# Shaping a minibinder against a Leptospira dCTP deaminase

The target is the dUMP-forming dCTP deaminase of Leptospira borgpetersenii serovar Hardjo-bovis: MILTGKEIQKRIGKDIIITPYSEKQLNPNSYNLRLHEELLIYTELPLDMKKPNLTKKQIIPESGLLLKPGILYLGRTLEFTETHHLVPMLEGRSSIGRLGMLVHVTAGFGDVGFKGFWTLEISVIQPLIVYPGVEVCQIFYHTLEGQITEYTSGKYQANQGIQPSMLYQDFEK

The starting binder has 69 residues: SRRYYFGLSPPEYAEKMKENFFESYDFLEENGFLSPIYIKALDEVADEGLEEGYFTEEDRARYKALLHR

Predicted complex (target, then binder):
């Protein structure tokens, strides 16, 4: 089952922590999350699954940044989130998708107890000017049935920023 | 953007929002995250709290003084 926006609001400061929190970002069944100013771009092409693949930082200025097709931008949410007893999930927003901005989040954490900033996988179909602080995605919450197994030590738990791919570690002994 | 009323009594919600504001500020400051974009976001929350009636004018003034010290 998915929590309504009123239930999200009621649970703020309890099972749901969103930092910073604004009521204006609340939806009927979700909460909008904003884009932070930092992006990472992979600097070596082609990417190699067996390598850490170097990145560089790029800042989105308040005046806007032109994103280009064919480039993967790794961003993050402005908000730090912490969730207990619920499964948090992120989804894009239709208004953003209709500009050809694809905001994908593959960290479907089935993990109760996740806390951190969410890494966003951003691409654009056509050249697009983007701005920091724009509500580019939304978080929603599933209730659980059954006995909960807590996960407290994952690769991305309590992350402090944008997390590039760590797949190369699976190839190391 | 949409706005939804909460299910808590006004005094209970007001106290919750004041606590959340300070918890947010303390978390961001203690971890070195309190950059201009976060100060702006919290400044907006202080205005929202006054607009919604759960912060007083005195509260908002105190919170903005903290943010811009």

The site mixes nonpolar and charged surfaces. Target P20, L78, F80 and F117 offer hydrophobic packing, while target E23, K24, R34 and R76 supply charges. The binder meets them with its first two helices and nearby loops.

All structures and binding outcomes here come from prediction rather than experiment. Each candidate is made from, and compared with, the best design so far, called the reference.

## The surface around target Y21 and E23

Candidate 1 changes N to Q at position 20 and is predicted to bind better. In helix 1, binder N20 only grazes target I12, I18 and Y21. Glutamine rests against I12 and Y21 and hydrogen bonds to the I18 backbone, probably because its extra methylene extends the amide's reach. This becomes the reference.

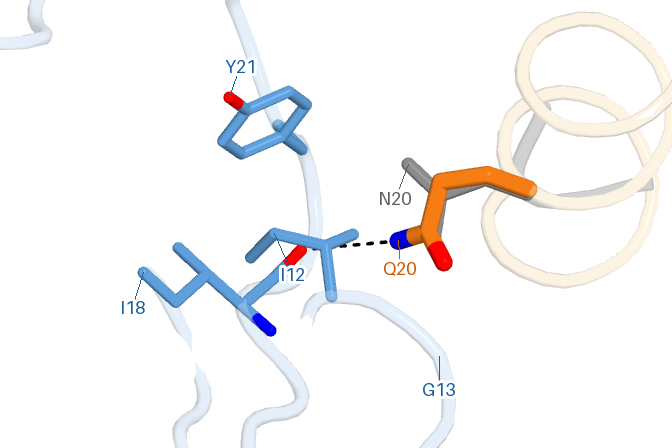
N to Q at position 20, with the old side chain gray, the new one orange, and target I12, G13, I18 and Y21 blue. These views use one predicted model apiece and draw its polar contacts as dashes; some don't hold up in repeat predictions, and the text doesn't count them.

Candidate 2, E to Y at position 48, leaves predicted binding about the same. This helix 2 glutamate sits near the like charge of target E23, and tyrosine replaces that repulsion with a hydrogen bond. However, hydrogen bonds to target S22 and the K24 backbone disappear, so gains and losses may cancel. The edit is not kept.

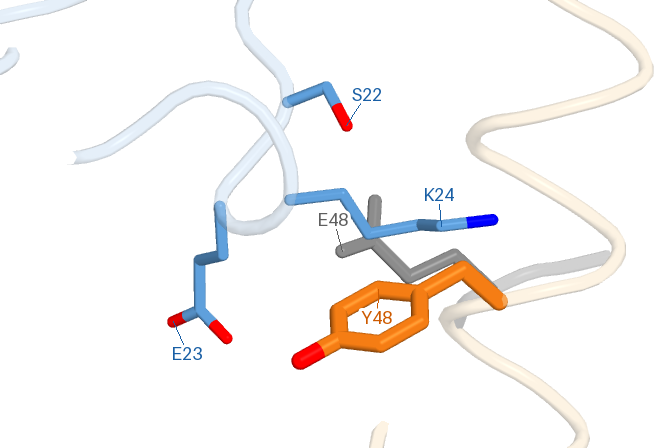
E to Y at position 48, beside target S22, E23 and K24.

## The patch around target L78 and its flanks

Candidate 3 combines F to L at position 33, Y to I at position 38 and E to A at position 58, and is predicted to bind far worse. In the reference, binder F33 lies against target F117 and Q160, and binder E58 has no lasting contact. Binder Y38, in helix 2, packs against target P20, H36 and L78 and hydrogen bonds to R76 and the L78 backbone. The edited binder cannot be placed reliably, so its contacts are unknown, and it is discarded.

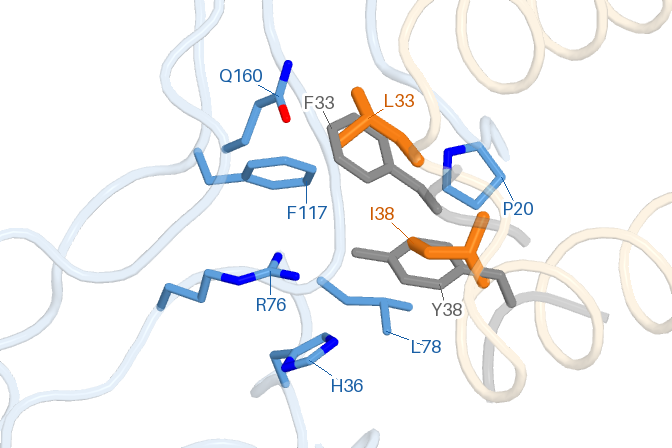
Y to I at position 38 and F to L at position 33, with target H36, R76, L78 and F117.

With Y to W at position 38 and V to S at position 45, candidate 4 is predicted to destabilize the complex severely. No trustworthy pose emerges. Tryptophan is bulkier than tyrosine and lacks its hydroxyl, while serine removes nonpolar surface that meets target S22. Either could matter, and neither is kept.

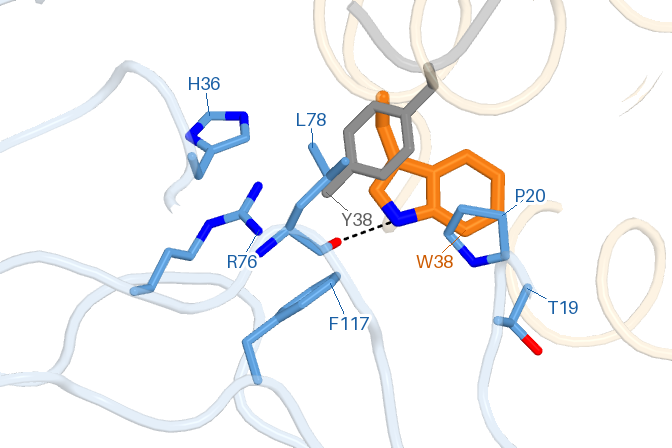
Y to W at position 38, among target P20, H36, R76 and L78.

Candidate 5 changes Y to M at position 5 and Q to I at position 20, which is predicted to impair binding greatly. In the reference, binder Y5 touches target Q9. Isoleucine cannot reproduce glutamine's side-chain hydrogen bond to target I18, but the new pose is too uncertain to establish a cause. The reference stands.

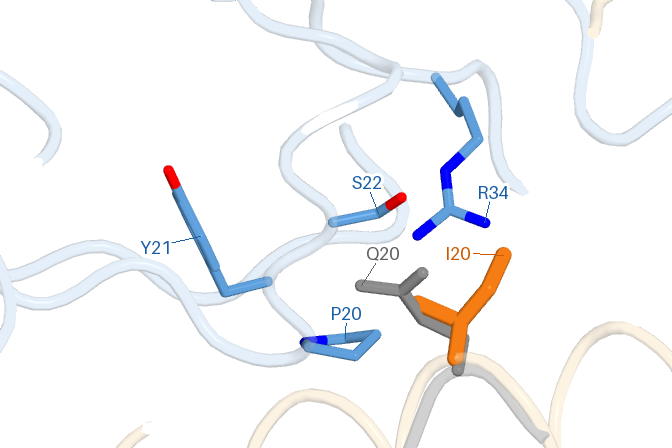
Q to I at position 20, with the old binder laid onto the new pose near target P20, Y21, S22 and R34.

In candidate 6, with Y to Q at position 5 and Y to E at position 38, the modelled interface deteriorates. Binder Q5 loses touch with target Q9. Binder E38 forms a salt bridge with target R76 and still meets L78, but gives up P20, H36 and the backbone hydrogen bond. The charge pair apparently cannot repay the combined losses, and both edits are dropped.

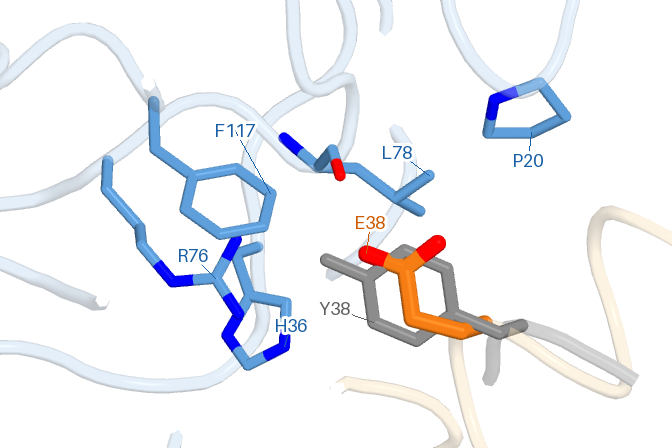
Y to E at position 38, with target P20, H36, R76 and L78.

Candidate 7 carries E to N at position 23, F to R at position 27 and I to L at position 37, and is predicted to bind worse. Binder position 23 makes no stable contact either way. Binder R27 retains target T19 and F80 and adds a salt bridge to E82, while binder L37 reaches target H36 and P132 as well as L78. These gains do not explain the decline. The reference stays.

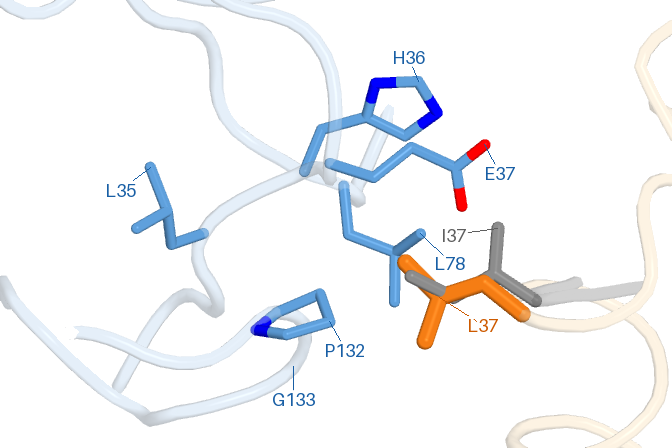
I to L at position 37, near target H36, L78 and P132.

## The target stretch from G13 to E23

Candidate 8 brings E to R at position 23, S to A at position 24 and A to K at position 61, together predicted to improve binding. Binder R23 just brushes target G13, binder A24 stays at the fringe of target T19 and P20 much as serine does, and binder K61 finds no steady partner. Alanine's preference for helices may help, but the contacts offer no clear explanation. All three edits carry forward.

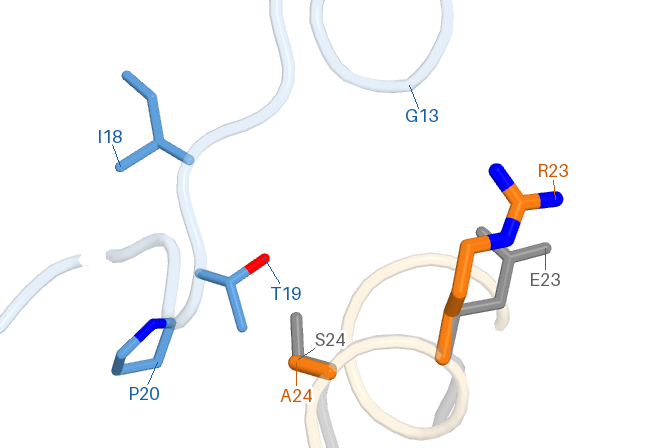
S to A at position 24 and E to R at position 23, with target G13, I18, T19 and P20.

Changing M to K at position 17 and E to K at position 52, candidate 9 is predicted to stabilize the complex. Binder M17 lies against target Y21 and E23, whereas binder E52 has no persistent contact. The lysines, one from each interface helix, both form salt bridges with target E23. Charge complementarity is a likely reason for the gain, although neither edit is isolated. This is the new reference.

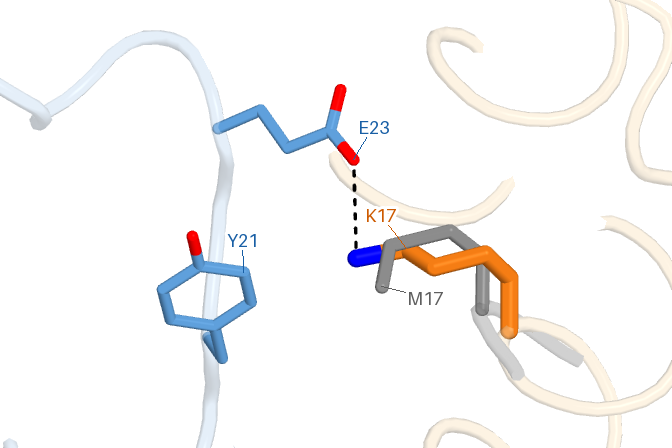
M to K at position 17, beside target Y21 and E23.

## The loop facing target F117 and the adjoining helices

Candidate 10 pairs K to F at position 16 with F to L at position 33, and predicted binding hardly moves. Binder position 16 only skims target I12 with either side chain. In the loop, binder L33 keeps target F117 but loses Q160. Neither edit is adopted.

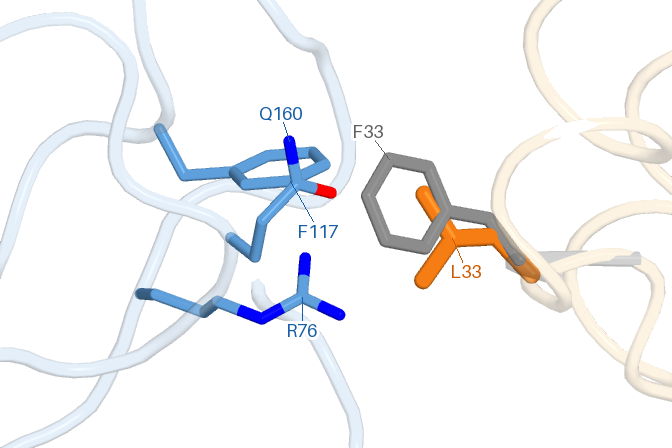
F to L at position 33, with target R76, F117 and Q160.

Candidate 11 makes F to L at position 33 alone, and the modelled interface again holds level. Leucine still covers target F117, suggesting that an aromatic ring and the contact with target Q160 are dispensable. Suspicion for candidate 3 therefore shifts toward its other edits, particularly the loss of binder Y38. The reference keeps F33.

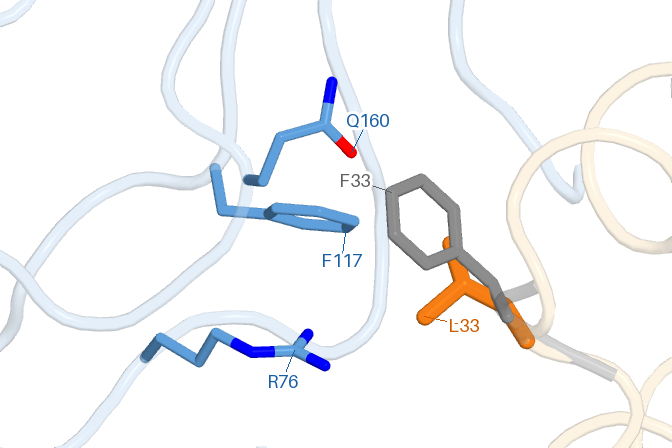
F to L at position 33, near target R76, F117 and Q160.

Candidate 12 changes K to M at position 17, A to E at position 24 and Y to E at position 38, with little net effect on predicted binding. Binder M17 trades the salt bridge to target E23 for packing on Y21. Binder E24 now meets target T19 and P20 and hydrogen bonds to the Y21 backbone. Binder E38 pairs with target R76, hydrogen bonds to H36 and touches L78. These new contacts may compensate for the missing tyrosine and lysine, but the reference is unchanged.

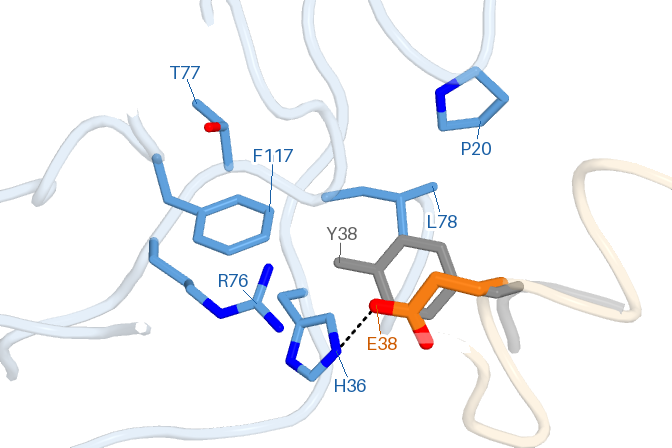
Y to E at position 38, among target P20, H36, R76 and L78.

With F to M at position 33 and E to Q at position 51, candidate 13 is predicted to bind about as well as the reference. Methionine, another sizeable nonpolar residue, preserves the contact with target F117. Binder E51 only grazes target K24 here, so glutamine probably forfeits little. The edits are set aside.

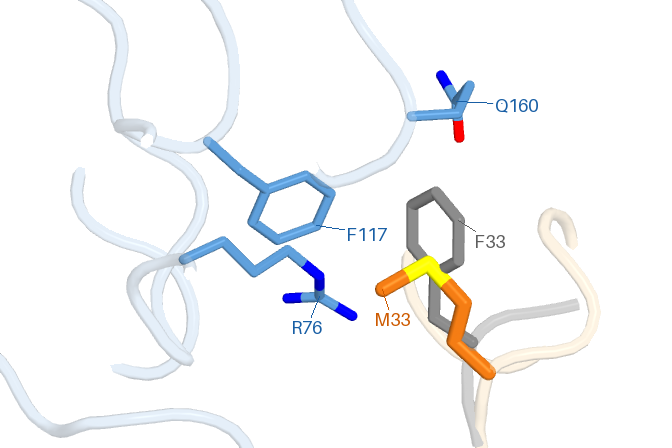
F to M at position 33, with target R76, F117 and Q160.

## The interface rim and the hydrophobic patch

Candidate 14, K to Y at position 16 and Y to R at position 54, is predicted to diminish binding sharply. Binder Y16 gains a hydrogen bond to the target I12 backbone, and binder R54 replaces tyrosine's packing and hydrogen bond at target E23 with a salt bridge. Elsewhere, binder F27 leaves target T19 and binder I37 leaves target P132. The contacts do not readily account for so large a decline, and the candidate is rejected.

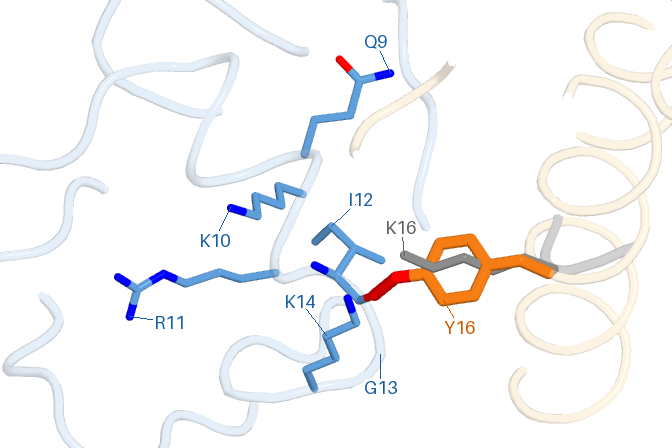
K to Y at position 16, beside target Q9, K10 and I12.

Candidate 15 changes S to M at position 1 and F to L at position 22, and is predicted to boost binding. Neither position steadily touches the target before or after, so the effect may be indirect, and its cause is unclear. Both edits enter the reference.

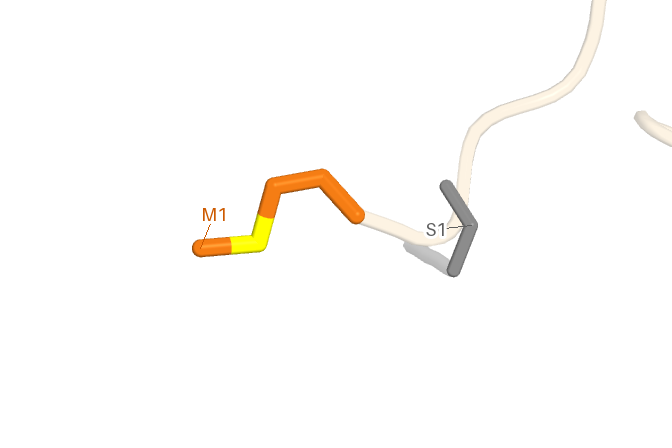
S to M at position 1, with no target residue close enough to draw.

Under candidate 16's edits, F to E at position 6, F to M at position 27 and Y to M at position 38, the modelled interface deteriorates. Binder E6 loses phenylalanine's packing against target Q9 and K10, while binder M27 keeps target F80 and adds T19 and Y156. Binder M38 meets target P20, L78 and F117 but makes none of tyrosine's hydrogen bonds. Losses at positions 6 and 38 are both plausible causes, and nothing is retained.

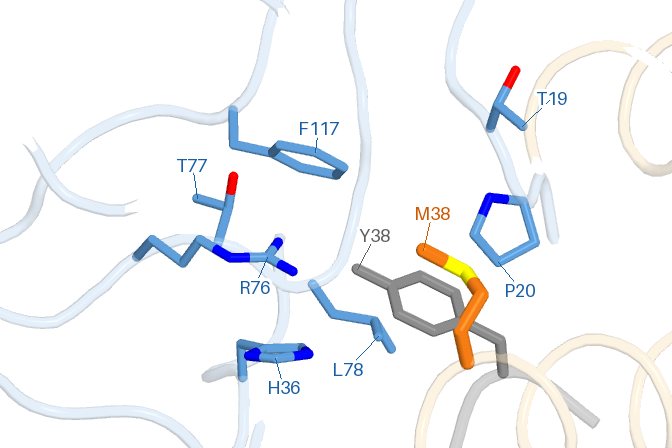
Y to M at position 38, with target P20, R76, L78 and F117.

Candidate 17, F to S at position 33, is predicted to impair binding. Small, polar serine holds neither target F117 nor Q160. Since leucine and methionine are tolerated, this position appears to need hydrophobic bulk. Binder F33 stays.

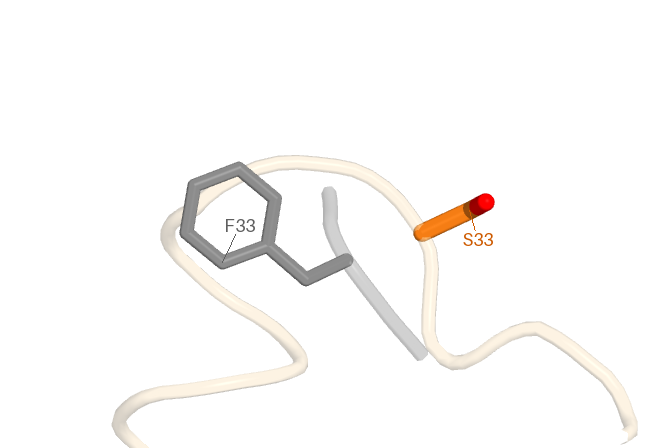
F to S at position 33, with the old binder laid onto the new pose and no target residue close enough to draw.

## The whole interface

The best design is candidate 15, predicted to bind far better than the start. It carries the new residues M1, K17, Q20, L22, R23, A24, K52 and K61.

Its sequence is: MRRYYFGLSPPEYAEKKKEQFLRAYDFLEENGFLSPIYIKALDEVADEGLEKGYFTEEDRKRYKALLHR

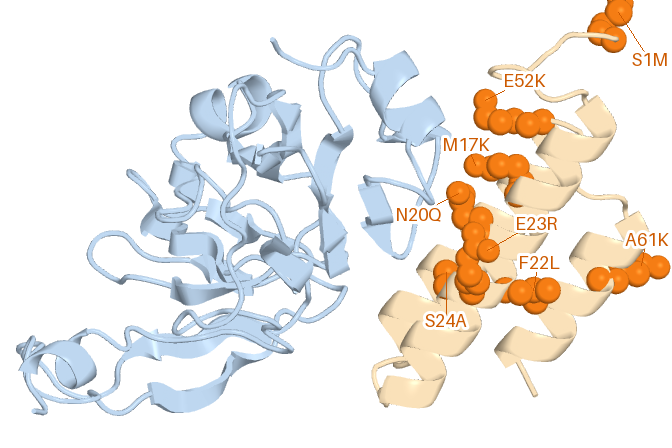
The final complex, with the target pale blue, the binder pale orange and side chains that differ from the start as orange spheres.

The predictions favor a binder that covers the hydrophobic patch while satisfying its polar neighbors. Binder Y38 does both around target L78 and R76, supported by nonpolar binder residues at positions 27 and 37 and a sizeable hydrophobe at position 33. Around target E23, they favor the binder's K17 and K52 pair alongside hydrogen bonds from its Y13 and Y54. Glutamine is preferred over asparagine at binder position 20, although its early contacts are not evident in the final model.

The predictions argue against a small polar residue at binder position 33 and against the combination of binder Y16 and R54. They also discourage replacing binder Y38: every such candidate has other edits too, but only one, with new contacts at position 24, holds level. An added salt bridge is no guarantee of better predicted binding.